Student: The target is holo-[acyl-carrier-protein] synthase from Clostridiales bacterium UBA8960: MFEEKGNNLQTIAGNFAAKEAISKSLGLGIRGYNFKDIEILRNSLGKPIVNTYNNLEQICIQYSVLEIKVSISHSDNYAVANAITITT

The starting binder is a nanobody: QVQLVESGGGLVQAGGSLRLSCAASRRISGVRNMAWFRQAPGKEREFVAKIRIDLNITTYGDSVKGRFTISRDNAEYLVYLQMDSLKPEDTAVYYCAASRINVFVLEPEDVDYWGQGTQVTVSS

A model of the two together, with the target as the first chain:
């Protein structure tokens, strides 16, 4: 489960959508990690930053993943996220 | 508390070479990128070079590509910047930087630790 401040439904939905998009961007052949291995942070300008941890970090190193970019959009009743995995 | 300490700056003639070193005062948990930035008087801090620690992948600013080489020592928290074919335009204070986030293009806002800087002066 997420360890972030605030737990209103939009924030929880946005984080969930983001982690789903990140998982899809990593591809079908990448396994053996869970959602707690993904952290979504914000830099000082509010840009979302994706860090990976534990087993997922090792998998990303193995596949030469340079960065995972994510965007998160909210509407009244939905959250939508997109992610792109950048490799060498 | 982490401190980054640069060394190797100085005065050199155009066409010459310098090697900068950056040492961390202690092990930095979670550092993912080490980098060099530079700042000339009256200008903004400019990206020079970055190395992604776990992948050993390097990137360079357009103005230094082909002339500068970033590298690291596997046994220590040491990062080097070999600067060849120096030009007067390379004159600046050079800063070592460390970041704990996964980004390919490192911006100053993404940096967690800065060194104090070392002066490089290239005379014509």
């Amino acid at each position: 489960m997420f360890e972030e401040k605030g737990n209103n439904l939009q924030t929880i939905a946005g984080n969930f959508a983001a982690k789903e998009a990140i998982s899809k961007s990593l591809g079908l052949g990448i396994r053996g990690y869970n959602f707690k291995d993904i952290e979504i942070l914000r830099n000082s300008l509010g840009k979302p930053i994706v860090n990976t941890y534990n087993n997922l970090e090792q998998i990303c190193i193995q596949y030469s993943v340079l960065e995972i970019k994510v965007s998160i959009s909210h509407s009244d009743n939905y959250a939508v996220a997109n992610a792109i995995t950048i490799t060498t | 508390q982490v401190q980054l300490v640069e060394s190797g700056g100085g005065l050199v003639q155009a066409g010459g070479s310098l090697r900068l070193s950056c040492a961390a005062s202690r092990r930095i948990s979670g550092v993912r990128n080490m980098a060099w930035f530079r700042q000339a008087p009256g200008k903004e801090r400019e990206f020079v070079a970055k190395i992604r620690i776990d992948l050993n992948i390097t990137t360079y600013g357009d103005s230094v590509k082909g002339r500068f080489t970033i590298s690291r020592d596997n046994a220590e928290y040491l990062v080097y910047l070999q600067m060849d074919s120096l030009k007067p335009e390379d004159t600046a204070v050079y800063y070592c930087a460390a970041s704990r986030i996964n980004v390919f293009v490192l911006e100053p806002e993404d940096v967690d630790y800065w060194g104090q800087g070392t002066q490089v002066t290239v005379s014509s």

Where do they meet?

Tutor: The binder's CDR3 forms backbone hydrogen bonds with target Asn51 and Glu67 and rests against target Leu45, Ile49 and Leu66. CDR1's Arg32 forms a salt bridge with target Glu57, while CDR2 covers target Ile61. Numbering is sequential along each chain, without an antibody scheme. All structures and outcomes here are predicted, not measured. Each candidate is compared with its parent, the best design so far.

Student: What do Val103Pro and Glu109Asp do in CDR3?

Tutor: The candidate ranks lower. In the parent, Val103 touches target Ile49 and Glu67, and Glu109 touches target Leu45. The candidate cannot be placed reliably, so backbone strain from proline is only a guess.

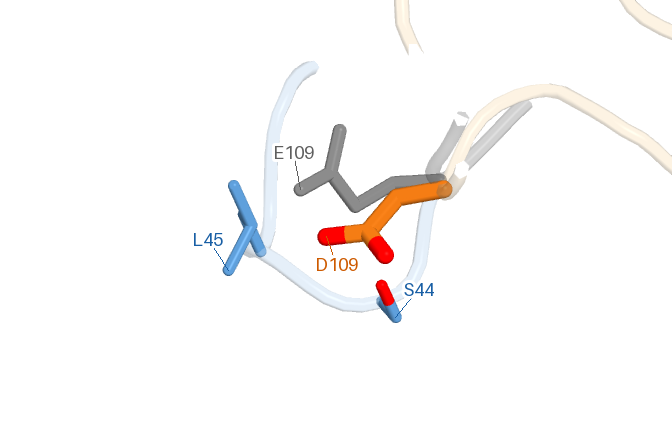
Glu109Asp is overlaid on the parent's pose near target Ser44 and Leu45, with the old side chain gray, the new orange and target residues blue. Dashes in these pictures mark polar contacts in a single prediction; the text follows the consensus of the predictions, so the two can differ.

Student: And Asp54Leu with Phe104Tyr?

Tutor: Predicted affinity is about the same, so the parent stays. In CDR2, Leu54 keeps contact with target Ile61 and removes a negative charge near target Glu57. In CDR3, Tyr104 still touches target Leu66 and adds packing against Glu67. Together they bring no evident benefit.

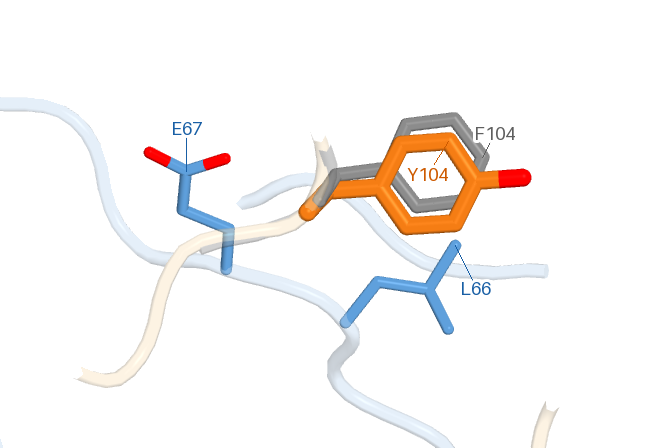
Phe104Tyr is shown beside target Leu66 and Glu67.

Student: What about Asp54Gly and Val105Asp?

Tutor: This ranks about level and is not kept. Gly54 removes the same repulsion but only grazes target Ile61, and CDR3 position 105 remains peripheral. Binder Arg52 loses its hydrogen bond to target Leu66, so gains and losses may cancel.

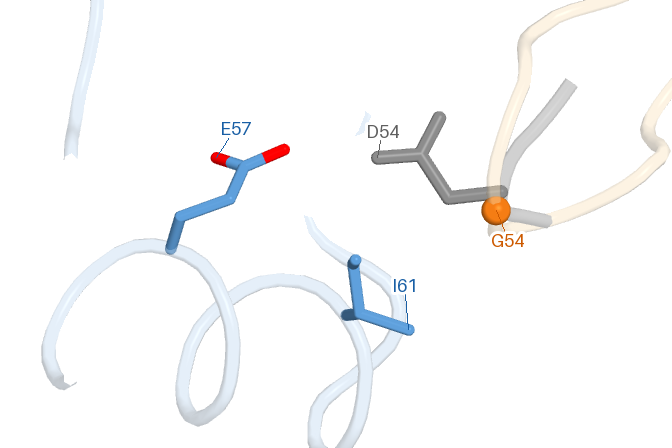
Asp54Gly appears with target Glu57 and Ile61.

Student: Arg100Asn and Phe104Ser, both in CDR3?

Tutor: The ranking hardly moves, and the parent stands. Asn100 preserves the backbone hydrogen bond to target Asn51, which needs no particular side chain. Ser104 trades packing against target Leu66 for packing and further hydrogen bonding with target Glu67.

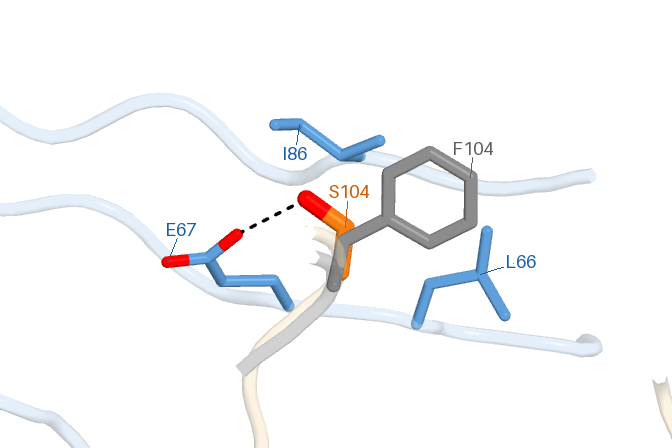
Phe104Ser is drawn with target Leu66, Glu67 and Ile86.

Student: How do Ile57Gly and Asn102Gln fare?

Tutor: Predicted affinity is lower. The parent's Ile57, in CDR2, brushes target Leu66 and Thr88, while Asn102, in CDR3, has a backbone hydrogen bond to target Asn51. No dependable pose emerges to explain the drop.

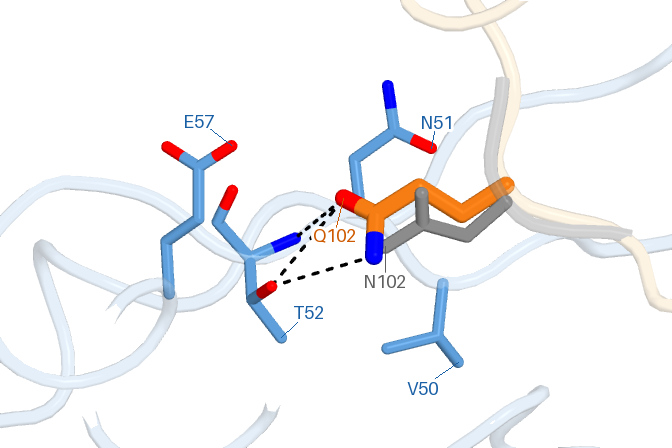
Asn102Gln is shown near target Val50, Asn51 and Thr52.

Student: What happens with Gly30Lys and Phe104Asn?

Tutor: This candidate ranks higher and becomes the parent. Gly30 in CDR1 has no stable contact, whereas the long lysine reaches target Tyr53. Asn104 retains the backbone bond to target Glu67 and packs against both it and Leu66, suggesting a ring is unnecessary here. Either swap could be responsible.

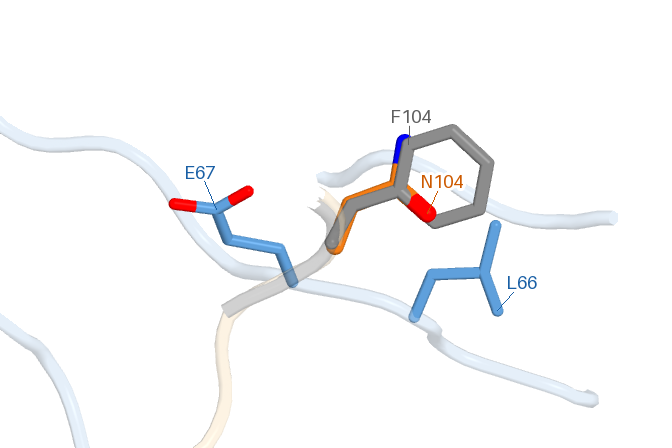
Phe104Asn appears beside target Leu66 and Glu67.

Student: And Ile101Arg with Asn104Leu?

Tutor: It ranks lower. In CDR3, Ile101 lies against target Ile49 and Asn51, but arginine keeps only Ile49. Leu104 has the same partners as asparagine. Binder Leu55 also slips off target Leu66, and binder Val103 off target Glu67, so looser packing may be the cost.

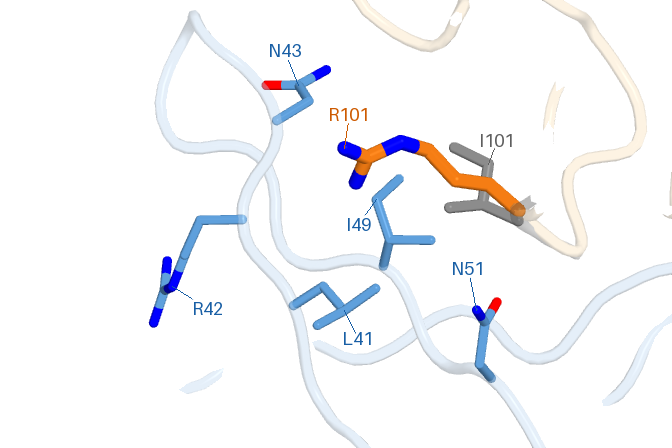
Ile101Arg is drawn among target Leu41, Asn43, Ile49 and Asn51.

Student: What about Asp54Ile and Val103Ile?

Tutor: The pair lowers predicted affinity. Ile54 no longer holds target Ile61, and Ile103 keeps target Ile49 but loses Glu67. Contacts gained elsewhere, with target Asn43 and Ser44, apparently do not compensate. More hydrophobic side chains need not pack better.

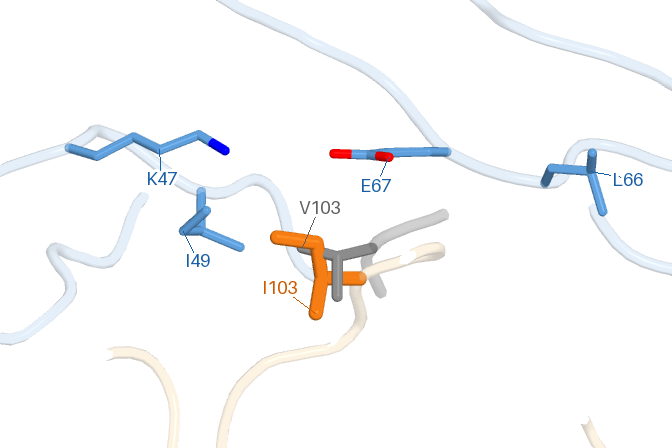
Val103Ile is shown with target Lys47, Ile49, Leu66 and Glu67.

Student: Arg100Pro with Val103Thr?

Tutor: That ranks far lower, with no trustworthy pose. Proline lacks an amide hydrogen and restricts the backbone, which could disturb position 100's bond to target Asn51. Threonine puts a hydroxyl where valine meets the nonpolar target Ile49. Both explanations are inferences.

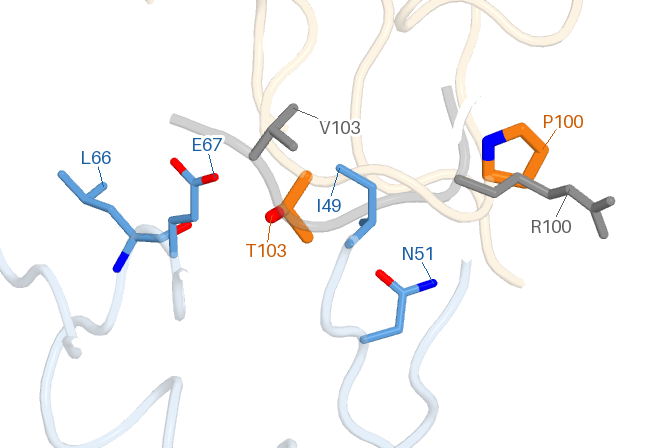
Val103Thr and Arg100Pro are overlaid on the parent's pose near target Ile49, Asn51, Leu66 and Glu67.

Student: How about Asn102Leu and Asn104Asp?

Tutor: Predicted affinity is higher, and both swaps carry forward. Leu102 gives up a hydrogen bond to target Thr52 for nonpolar packing against target Leu66, keeping its backbone bond. Asp104 still touches Leu66 and keeps its backbone bond to target Glu67. Target Glu57 also gains a salt bridge with binder Lys30 and is no longer close to binder Asp54, which may contribute.

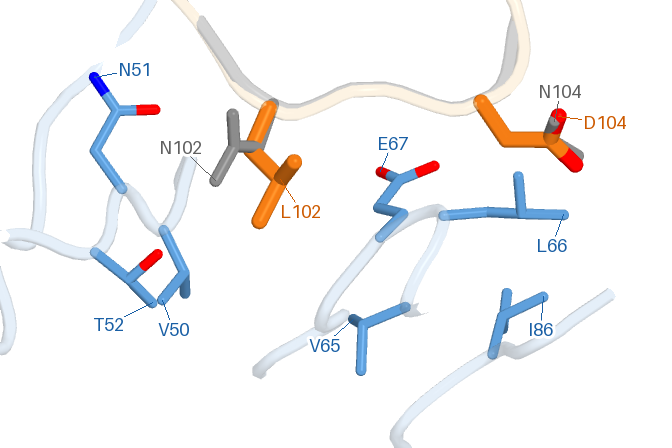
Asn102Leu and Asn104Asp appear with target Asn51, Thr52, Leu66 and Glu67.

Student: What do Val103Lys and Asp104Tyr do?

Tutor: The candidate ranks far lower. Lys103 brings a positive charge near target Lys47, and Tyr104's backbone bond moves from target Glu67 to Leu66. The binder shifts, gaining some contacts but losing Lys30's salt bridge and Arg32's hold on target Asn51 and Thr52. Repulsion and bulk may both matter.

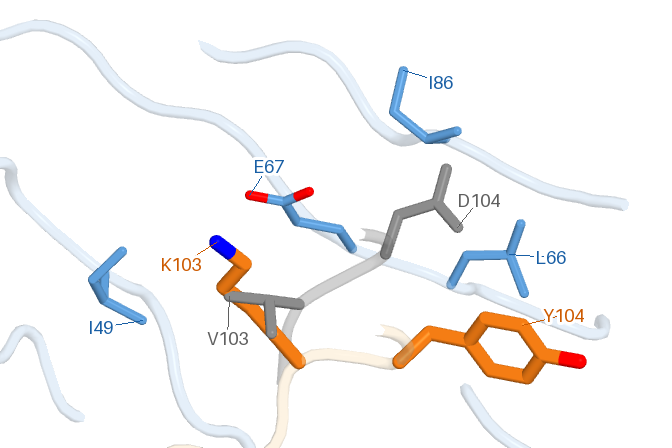
Val103Lys and Asp104Tyr are drawn with target Ile49, Leu66 and Glu67.

Student: And Lys30Leu with Asp104Val?

Tutor: Predicted affinity is much lower, and the binder's placement is uncertain. Leucine cannot reproduce Lys30's salt bridge to target Glu57, a plausible loss. How valine would sit against target Leu66 is unknown.

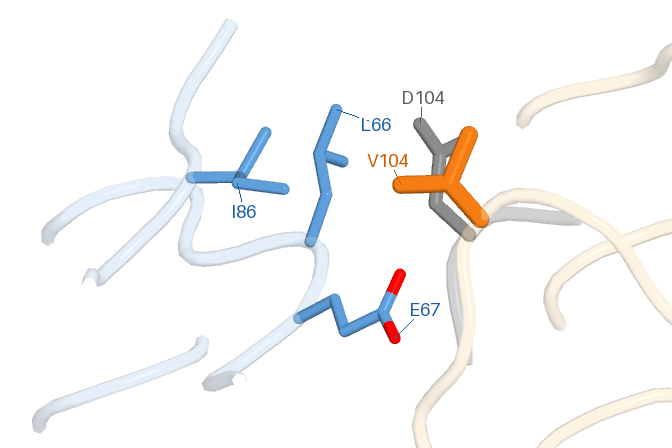
Asp104Val is shown near target Leu66, Glu67 and Ile86.

Student: Asp104Tyr with Glu109Gln?

Tutor: This ranks far lower. Tyr104 keeps aspartate's contacts with target Leu66 and Glu67, and Gln109 still rests on target Leu45. Binder Asp54 again approaches target Glu57, but the contacts do not explain so large a fall.

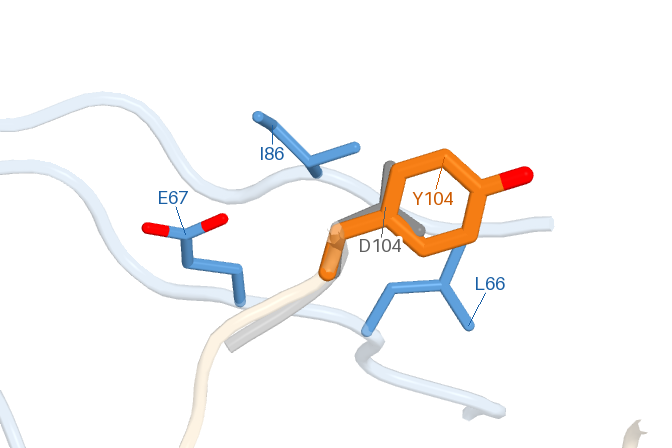
Asp104Tyr appears with target Leu66, Glu67 and Ile86.

Student: What about Arg52Tyr and Asp110Glu?

Tutor: Much lower predicted affinity results, without a reliable pose. The parent's Arg52, in CDR2, hydrogen-bonds to the target backbone at Val65 and Leu66, and its Asp110, in CDR3, to target Asn43. Tyrosine lacks arginine's flexible reach and glutamate is longer than aspartate, so either could disrupt those bonds.

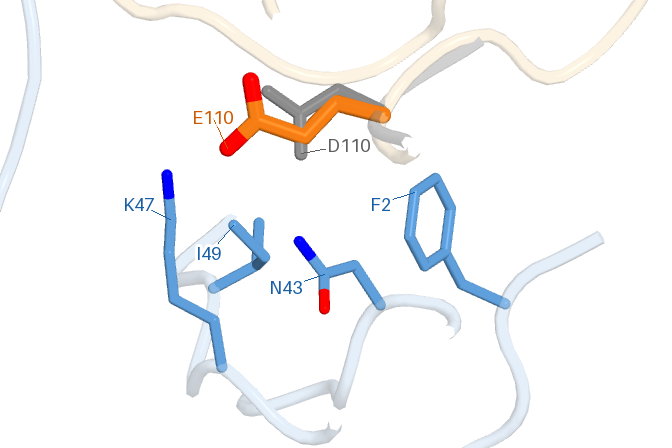
Asp110Glu is overlaid on the parent's pose near target Asn43, Lys47 and Ile49.

Student: How do Ile57Tyr and Ile101Tyr fare?

Tutor: They rank higher, giving a new parent. Tyr57 packs against target Leu66 and Thr88, which isoleucine only brushes. Tyr101 keeps target Ile49, adds Leu41 and Asn43, and hydrogen-bonds to the target backbone at Arg42. The rings seem to cover surface beyond isoleucine's reach, outweighing binder Arg52's lost bond to target Leu66.

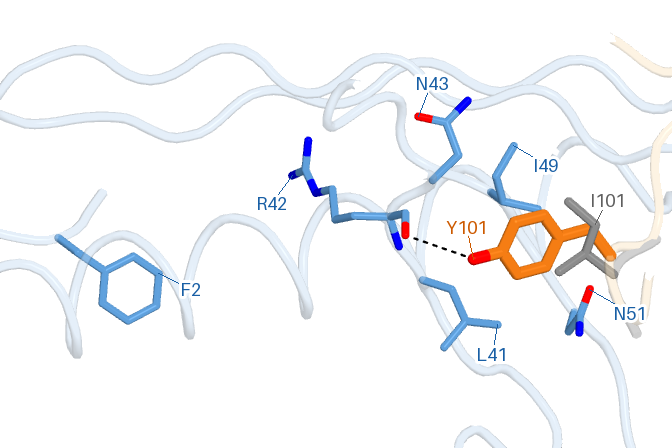
Ile101Tyr is drawn among target Leu41, Arg42, Asn43 and Ile49.

Student: And Leu55Lys with Leu102Phe?

Tutor: Predicted affinity is far lower. In CDR2, lysine largely gives up leucine's packing against target Ile61 and Ser64. Phe102 adds target Val65, but binder Arg32 loses target Asn51. Lost nonpolar contact or crowding by the ring could be responsible.

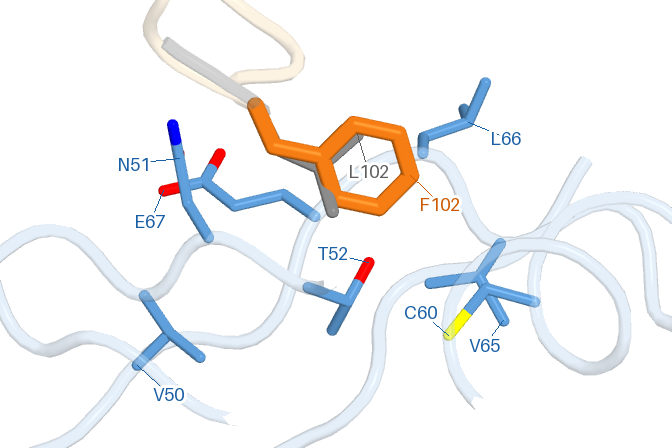
Leu102Phe is shown with target Asn51, Val65 and Leu66.

Student: What about Tyr101Ile and Asp104Glu?

Tutor: The candidate ranks lower. Ile101 keeps only target Ile49, losing tyrosine's wider packing and hydrogen bond. Glu104 retains aspartate's contacts but carries its charge close to target Glu67. Either swap could hurt.

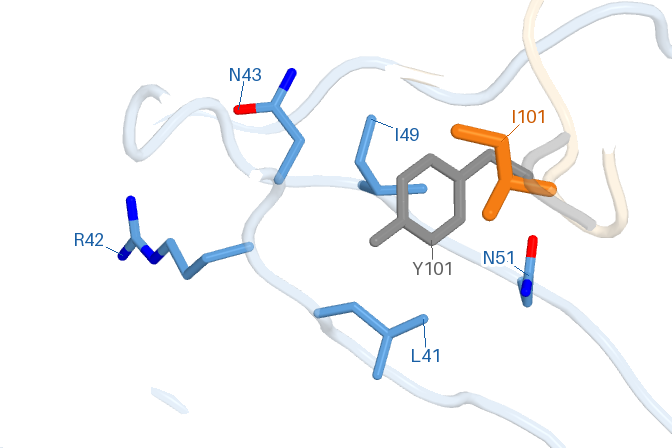
Tyr101Ile appears beside target Leu41, Arg42, Asn43 and Ile49.

Student: Which design ranks highest overall?

Tutor: The one carrying Gly30Lys, Ile57Tyr, Ile101Tyr, Asn102Leu and Phe104Asp: QVQLVESGGGLVQAGGSLRLSCAASRRISKVRNMAWFRQAPGKEREFVAKIRIDLNYTTYGDSVKGRFTISRDNAEYLVYLQMDSLKPEDTAVYYCAASRYLVDVLEPEDVDYWGQGTQVTVSS

It ranks far higher than the start, with a confidently predicted interface.

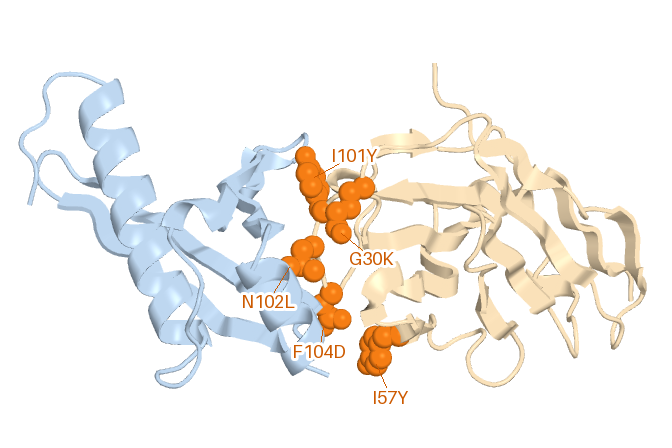
The final complex shows the target in pale blue, the binder in pale orange and side chains differing from the start as orange spheres.

Student: What does this target want from a binder?

Tutor: The swaps come in pairs, so individual preferences are inferences. The predictions favor a CDR3 whose backbone bonds to target Asn51 and Glu67. Along it, they favor tyrosine at 101 spanning target Leu41 and Ile49, leucine at 102 against target Leu66, compact valine at 103 and short, polar aspartate at 104.

Around that core, they favor positive Lys30 and Arg32 facing target Glu57, nonpolar Leu55 on target Ile61 and tyrosine at 57 reaching target Thr88, with the hydrogen bonds of binder Arg52 and Asp110 preserved. They disfavor candidates with proline at binder positions 100 or 103, positive charge at 55, 101 or 103, phenylalanine at 102, or a bulkier or nonpolar replacement for Asp104.